# Fitting a minibinder to an Rrf2 family regulator

A tryptophan sits among leucines, valines and a phenylalanine at this site on the target, an Rrf2 family transcriptional regulator from Solirubrobacter. A 73-residue minibinder meets it mainly through its second and third helices.

Target: MPAPTNTQFSLAVHVLTLLGSQAPALVSSEFLAGSAGTSPEHVRRVLAPLRRAGLVRSRPGPSGGWQLDGAGCETTLGEIWRAVHGDAGVLGVHVAAPDCDVGQRIQSALEDLERRAVDALVAELDQQTLGQLVSETSGVTLSGRT

Starting binder: GESPKEKDEREAKEFLKKLKKKLKTAKKNGLSKETVDVLENFIEANGGMKIMRDILDRIIDRLEKRAAEAAAQ

Co-folded model of the target and the binder:
Amino acid sequence: MPAPTNTQFSLAVHVLTLLGSQAPALVSSEFLAGSAGTSPEHVRRVLAPLRRAGLVRSRPGPSGGWQLDGAGCETTLGEIWRAVHGDAGVLGVHVAAPDCDVGQRIQSALEDLERRAVDALVAELDQQTLGQLVSETSGVTLSGRT
Amino acid sequence: GESPKEKDEREAKEFLKKLKKKLKTAKKNGLSKETVDVLENFIEANGGMKIMRDILDRIIDRLEKRAAEAAAQ
């Protein structure tokens, strides 16, 4: 029986939550990969779109690593979703367009319903911040207990 | 005994079964077919990560609640 698979989104959430818990320290791809149970190459593939979206920054070299950028812990899970998936084809539920007019209109309507469903999911993701996850997973980092 | 990796895989499978059952109930309670389909794909793609399991559970609850509230209006 196949184990549930990692995706770019769930790995991105894991990686960013770990960066938040370690802030302001730079964190290596190797450390992030060990925590996530994956390879450093896979982590770097996920980090690339996050960097392009301004959610992380990197410092090259042996003393380098990754840290949160932009809004930091105020970043929402919806922003992470959008950074990983972009604006198009978010969950791969598309069906090839049919050859007839009626079929094309049905396909367009189904795509609109899918888009609305994805928008509802992303809106719920926008209700959670990275900082909330950091607090929930660490118990001490963002709760403000000093 | 069960290795740590085998334990995580078993817990992930049990959680996915729980979430899929939850979606069947949510569909009966008014969540649209398209939303259920999107959530099934989301769960299959993301449910393997431990950090995602509680998030997925909460998202299904909130979407089901919003759908039930919309139907009641």

Every structure and binding outcome here is computed, with no measurement behind it. Each design changes binder residues in the template, the best design so far, which is initially the starting binder.

## Design 1

Q: Is binding preserved with glutamine in place of Glu9, phenylalanine in place of Val38 and lysine in place of Arg58? Val38, on helix 2, rests against target Ala117 and Val118; Arg58, on helix 3, bonds with target Gln128 and Glu136.

A: No, predicted binding is greatly reduced, with no reliable pose. The ring may crowd a valine-sized space.

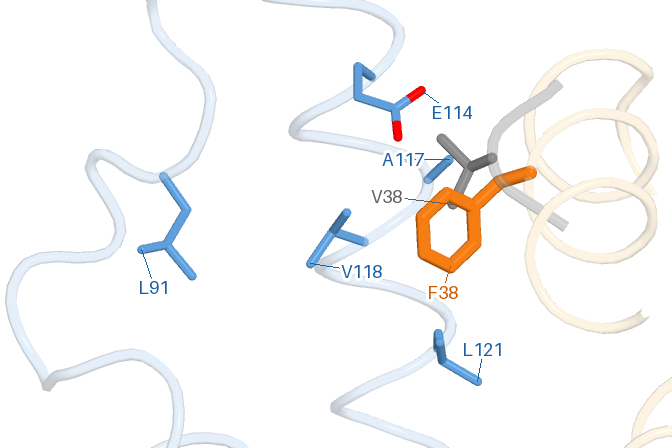
Phenylalanine (orange) in place of Val38 (gray), with target Ala117, Val118 and Leu121 (blue). Only one of the repeated predictions is pictured each time, with dashes for its possible hydrogen bonds; the description keeps to bonds found in a majority of the models.

## Design 2

Q: Is the effect of isoleucine in place of Leu39 and methionine in place of Phe42 positive, negative or null? On helix 2, Leu39 grazes target Leu121, while Phe42 nestles among target Phe9, Trp81, Leu121 and Leu125.

A: Strongly negative in prediction, and no convincing complex forms. Flexible methionine may fill this aromatic pocket poorly.

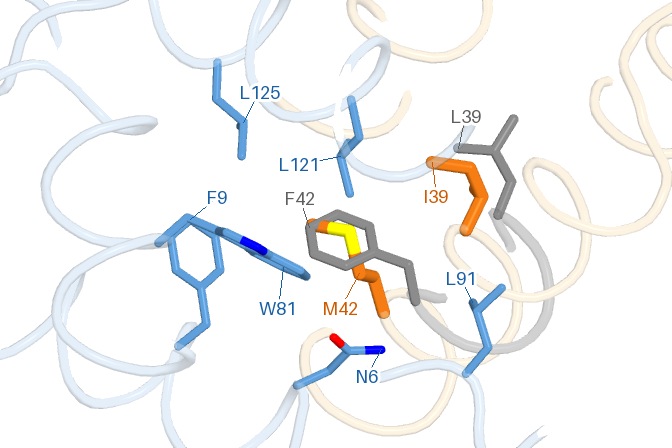
Methionine in place of Phe42 and isoleucine in place of Leu39, with target Phe9, Trp81 and Leu121.

## Design 3

Q: Does serine in place of both Asn46 and Met49 leave binding intact? Asn46 hydrogen-bonds to target Thr7 and Ser10; loop residue Met49 lies against target Ser10 and His14.

A: No, modelled binding is badly impaired and the placement uncertain. Serines may be too short to reach these partners.

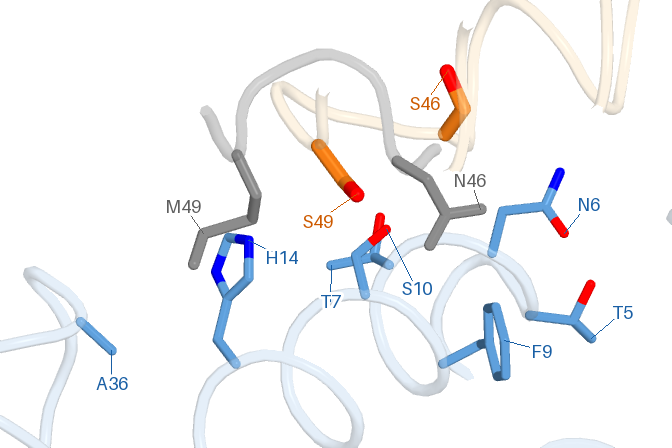
Serine in place of Asn46 and Met49, with target Thr7, Ser10 and His14.

## Design 4

Q: With valine in place of Phe42, serine in place of Met49 and tyrosine in place of Arg58, does the binder become less sticky? The originals reach target Trp81, His14 and Glu136, respectively.

A: Yes, it is predicted to be far less sticky, without a dependable pose. Lost hydrophobic bulk and lost charge could both contribute.

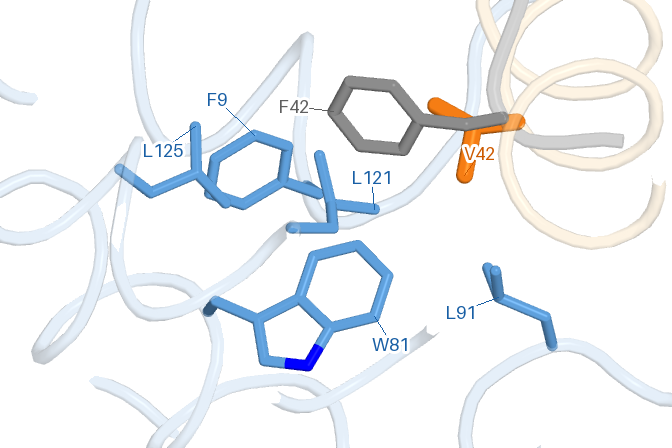
Valine in place of Phe42, overlaid on the template's pose, with target Phe9 and Trp81.

## Design 5

Q: Would methionine in place of Val38, with threonine in place of both Ala45 and Met49, make binding worse or better? The originals touch target Val118, Thr7 and His14, respectively.

A: Much worse, as computed, with no trustworthy arrangement. Crowding along helix 2 or a shortened loop side chain might explain it.

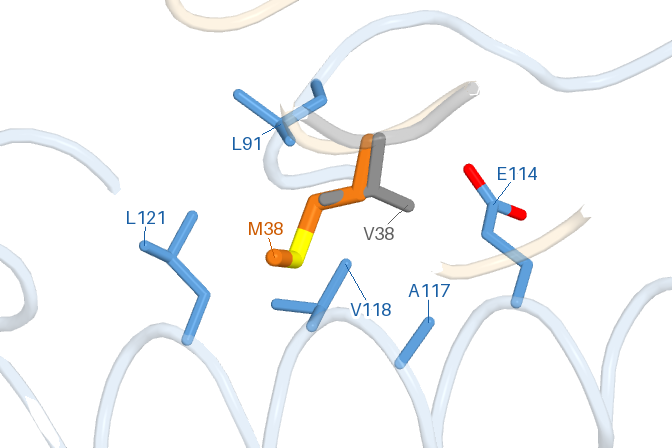
Methionine in place of Val38, overlaid on the template's pose, with target Ala117 and Val118.

## Design 6

Q: Is the binder at least as good as the template with proline in place of Asp54, alanine in place of Glu64 and lysine in place of Arg66? Among these helix 3 residues, only Arg66 steadily contacts the target, pairing with its Glu124.

A: Yes, it is predicted to surpass it by far, and becomes the template. Lys66 keeps the salt bridge to target Glu124, while binder Arg62 loses its own. These contacts don't explain the gain; proline early in the helix might influence its shape.

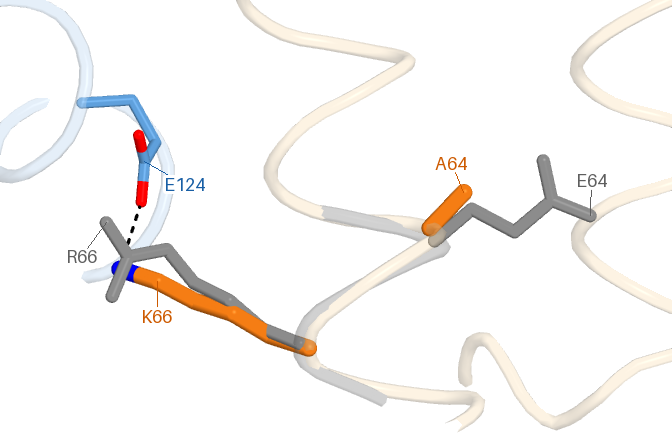
Lysine in place of Arg66 and alanine in place of Glu64, with target Glu124.

## Design 7

Q: Is binding preserved with tryptophan in place of Asn41 and phenylalanine in place of Met52? Asn41 skims target Val90 and Leu91; Met52, on helix 3, meets target Phe9, Ser10 and Val13.

A: No, predicted binding is reduced. Trp41 reaches target Trp81 and Val90, and Phe52 keeps methionine's partners, but binder Ile51 trades target Val13 and His14 for Leu133 and Thr137. The added bulk may shift helix 3.

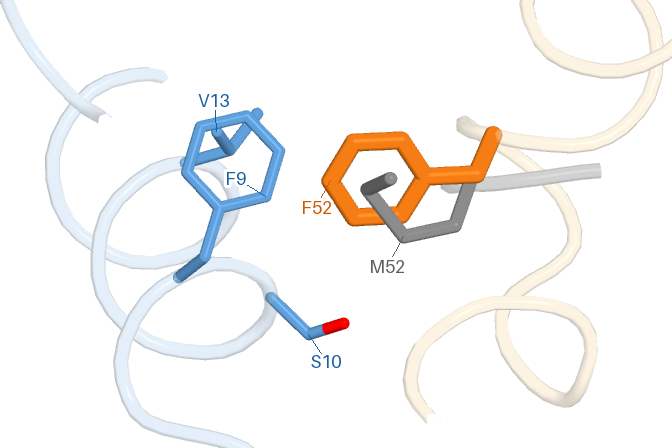
Phenylalanine in place of Met52, with target Phe9, Ser10 and Val13.

## Design 8

Q: Is the effect of lysine in place of Glu11, asparagine in place of Asp37 and arginine in place of Lys50 positive, negative or null? Asp37 brushes target Leu91; the others lack steady contacts.

A: Essentially null in prediction, so the template stays. Binder Arg62 regains its salt bridge, but none of the new residues engages the target steadily, which probably explains their tolerance.

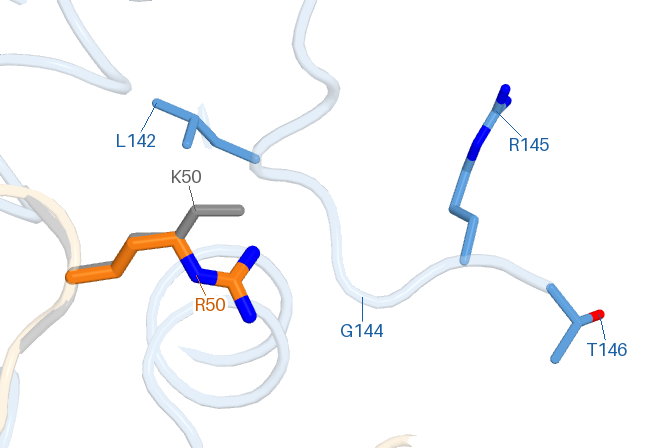
Arginine in place of Lys50, with target Arg145 and Thr146.

## Design 9

Q: Does alanine in place of both Pro4 and Leu39, with leucine in place of Ala45, leave binding intact? Pro4 has no steady partner, Leu39 grazes target Leu121, and Ala45 lightly meets the target around Thr7.

A: No, modelled binding is impaired. Leu45 settles against target Thr7, while binder Leu63 leaves target Ala120. Trimming Leu39 may weaken support behind the interface.

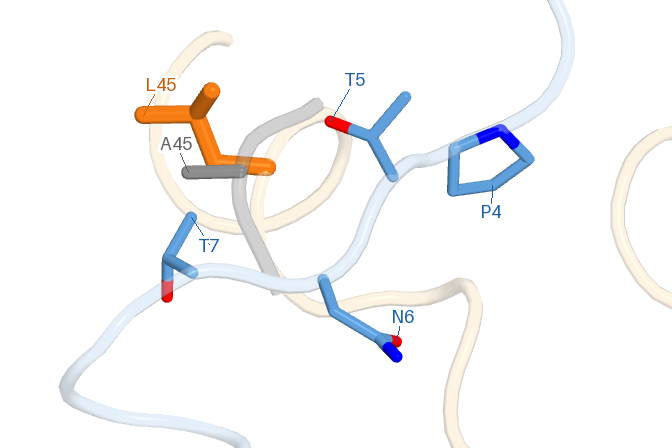
Leucine in place of Ala45, with target Asn6 and Thr7.

## Design 10

Q: With asparagine in place of Asp8, phenylalanine in place of Asn46 and histidine in place of Lys50, does the binder become less sticky? Only Asn46 has a steady partner, hydrogen-bonding to target Ser10's backbone.

A: Yes, far less sticky by prediction, with no credible pose. Phenylalanine's side chain cannot supply that bond, a plausible cause.

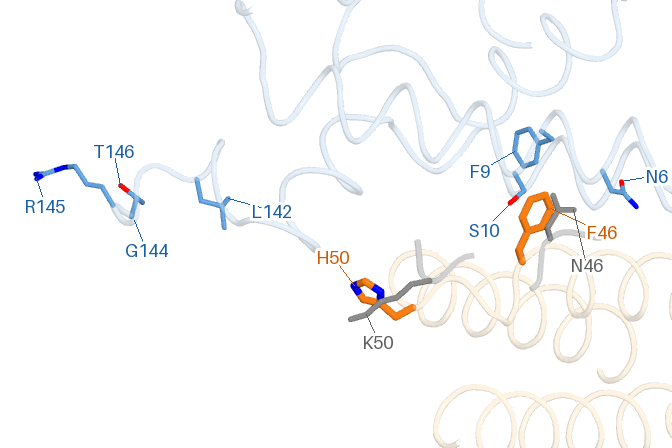
Phenylalanine in place of Asn46 and histidine in place of Lys50, with target Ser10 and Arg145.

## Design 11

Q: Would isoleucine in place of Lys7, lysine in place of Asp37 and glutamine in place of Ile59 make binding worse or better? Only Ile59, on helix 3, is well engaged, against target Leu121, Glu124 and Leu125.

A: Worse, as computed. Gln59 keeps those neighbours, but a polar amide probably suits the leucines less well.

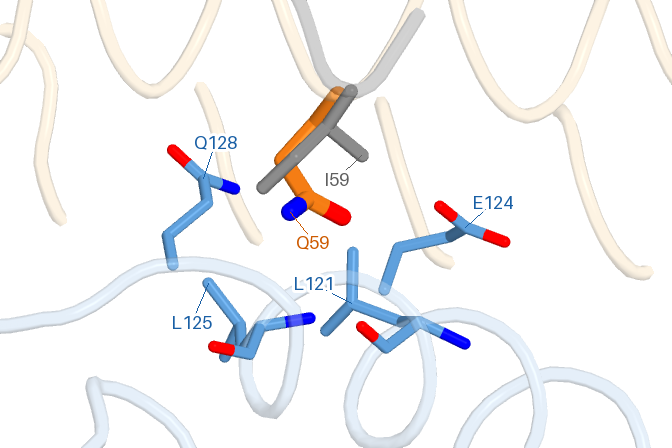
Glutamine in place of Ile59, with target Leu121, Glu124 and Leu125.

## Design 12

Q: Does leucine in place of Phe42, with valine in place of Met52, meet the template's standard? Both originals press against target Phe9.

A: No, predicted binding falls short. Leu42 retains target Trp81 and Leu121, and Val52 retains target Ser10 and Val13. Both lose target Phe9, suggesting that the smaller side chains underfill the pocket.

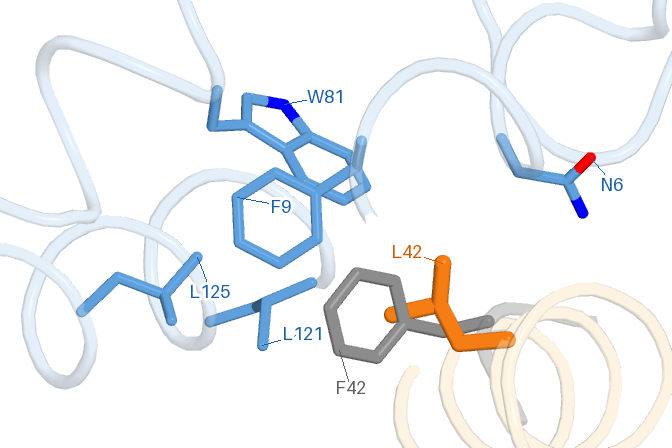
Leucine in place of Phe42, with target Phe9, Trp81 and Leu121.

## Design 13

Q: Is binding preserved with aspartate in place of Asn46, serine in place of Met49 and tyrosine in place of Ile51? Clustered around the loop, the originals cover target Ser10, Val13 and His14.

A: No, expected binding drops sharply, and no pose is reliable. Altering charge and shape together may spoil this patch's fit.

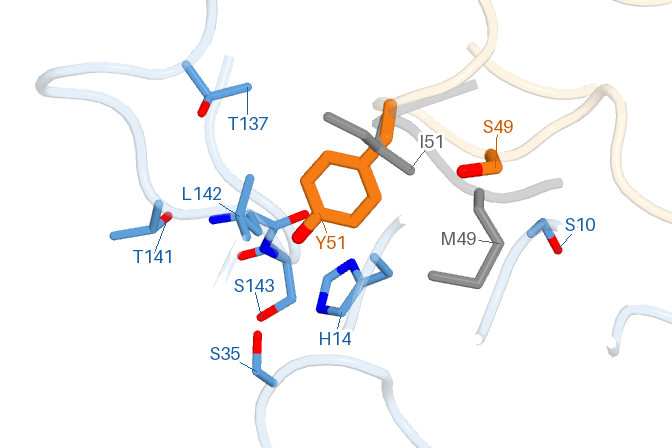
Tyrosine in place of Ile51 and serine in place of Met49, overlaid on the template's pose, with target Ser10 and His14.

## Design 14

Q: Is the effect of glutamate in place of Lys7, aspartate in place of Asn46 and tyrosine in place of Ile51 positive, negative or null? Asn46 holds target Ser10, and Ile51 touches target Val13 and His14.

A: Strongly negative in prediction, even with binder Met49 retained. Asp46 adds a hydrogen bond to target Ser10, while Tyr51 keeps only target His14. Burying a charge or losing the fit against target Val13 could be responsible.

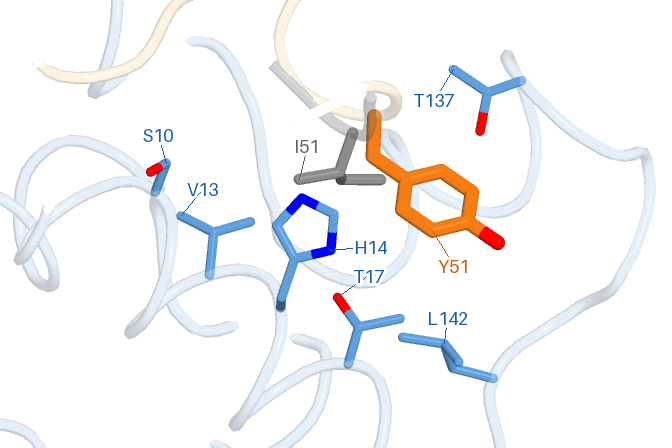
Tyrosine in place of Ile51, with target Val13, His14 and Thr17.

## Design 15

Q: Does glutamate in place of Phe15, with isoleucine in place of Leu56, leave binding intact? These residues, on helices 1 and 3, have no steady target contacts.

A: Yes, and modelled binding improves, making this the template. Neither new residue engages the target; binder Met49 gains target Leu11, and binder Phe42 loses target Leu125. The benefit may be indirect, through the binder's own packing.

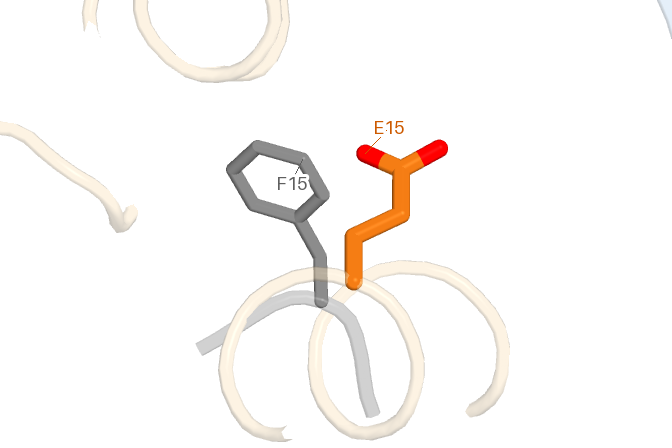
Glutamate in place of Phe15, with no target residue near enough to draw.

## Design 16

Q: With asparagine in place of Ala45 and glutamine in place of Asn46, does the binder become less sticky? Late in helix 2, the originals touch target Asn6 and Ser10, respectively.

A: No, it is predicted to be about equally sticky, and the template stays. Asn45 keeps alanine's partner, while Gln46 hydrogen-bonds to the backbones of target Asn6 and Ser10. A neutral amide of either length seems to suit position 46.

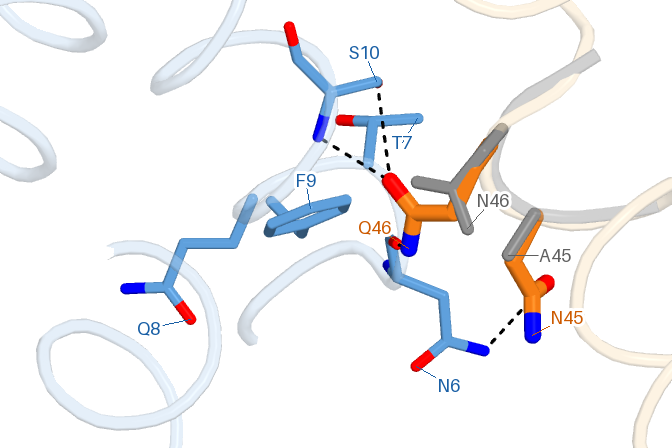
Glutamine in place of Asn46 and asparagine in place of Ala45, with target Asn6, Phe9 and Ser10.

## Design 17

Q: Would serine in place of Thr35, tyrosine in place of Phe42 and glutamine in place of Met52 make binding worse or better? Thr35 brushes target Ala117; the other two flank target Phe9.

A: Much worse, as computed. Tyr42 keeps phenylalanine's partners, but Gln52 only skims methionine's. Polar groups are probably costly in this greasy pocket.

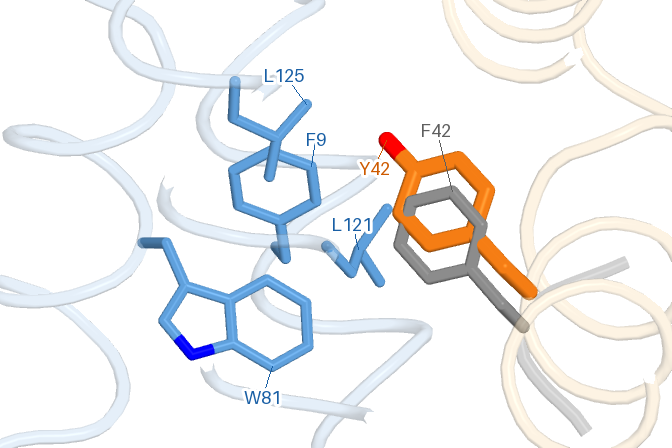
Tyrosine in place of Phe42, with target Phe9, Trp81 and Leu121.

## What this target wants

Design 15 is the overall best, predicted to bind far better than the start. It carries Glu15, Pro54, Ile56, Ala64 and Lys66.

Final binder: GESPKEKDEREAKEELKKLKKKLKTAKKNGLSKETVDVLENFIEANGGMKIMRPIIDRIIDRLAKKAAEAAAQ

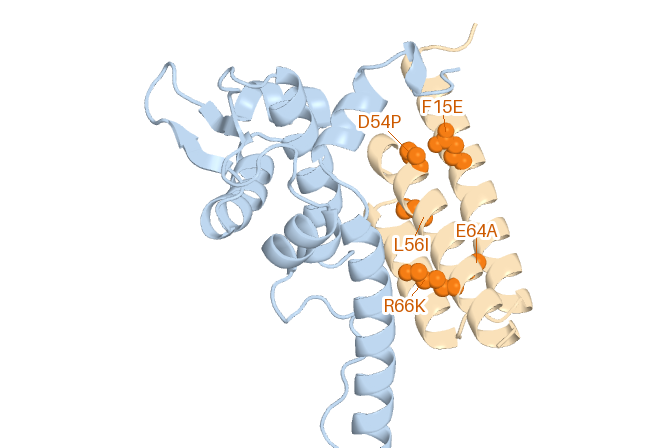
The final complex, with the target pale blue, the binder pale orange and side chains that differ from the start as orange spheres.

The predictions favor a closely fitted hydrophobic centre on the binder: compact Val38 against target Ala117 and Val118, Phe42 against target Phe9 and Trp81, and Ile59 beside target Leu121. Binder Met49, Ile51 and Met52 cover the target helix from Phe9 to Thr17.

At the edges, they favor a neutral amide at binder position 46 for target Ser10, and the best design keeps positive charges at 58 and 66 for target Glu136 and Glu124.

Designs that shrink, enlarge or add polarity to the central residues all fare worse in prediction, although grouped changes prevent blaming any one residue. The computed gains come with that centre preserved and the changes mostly outside the interface.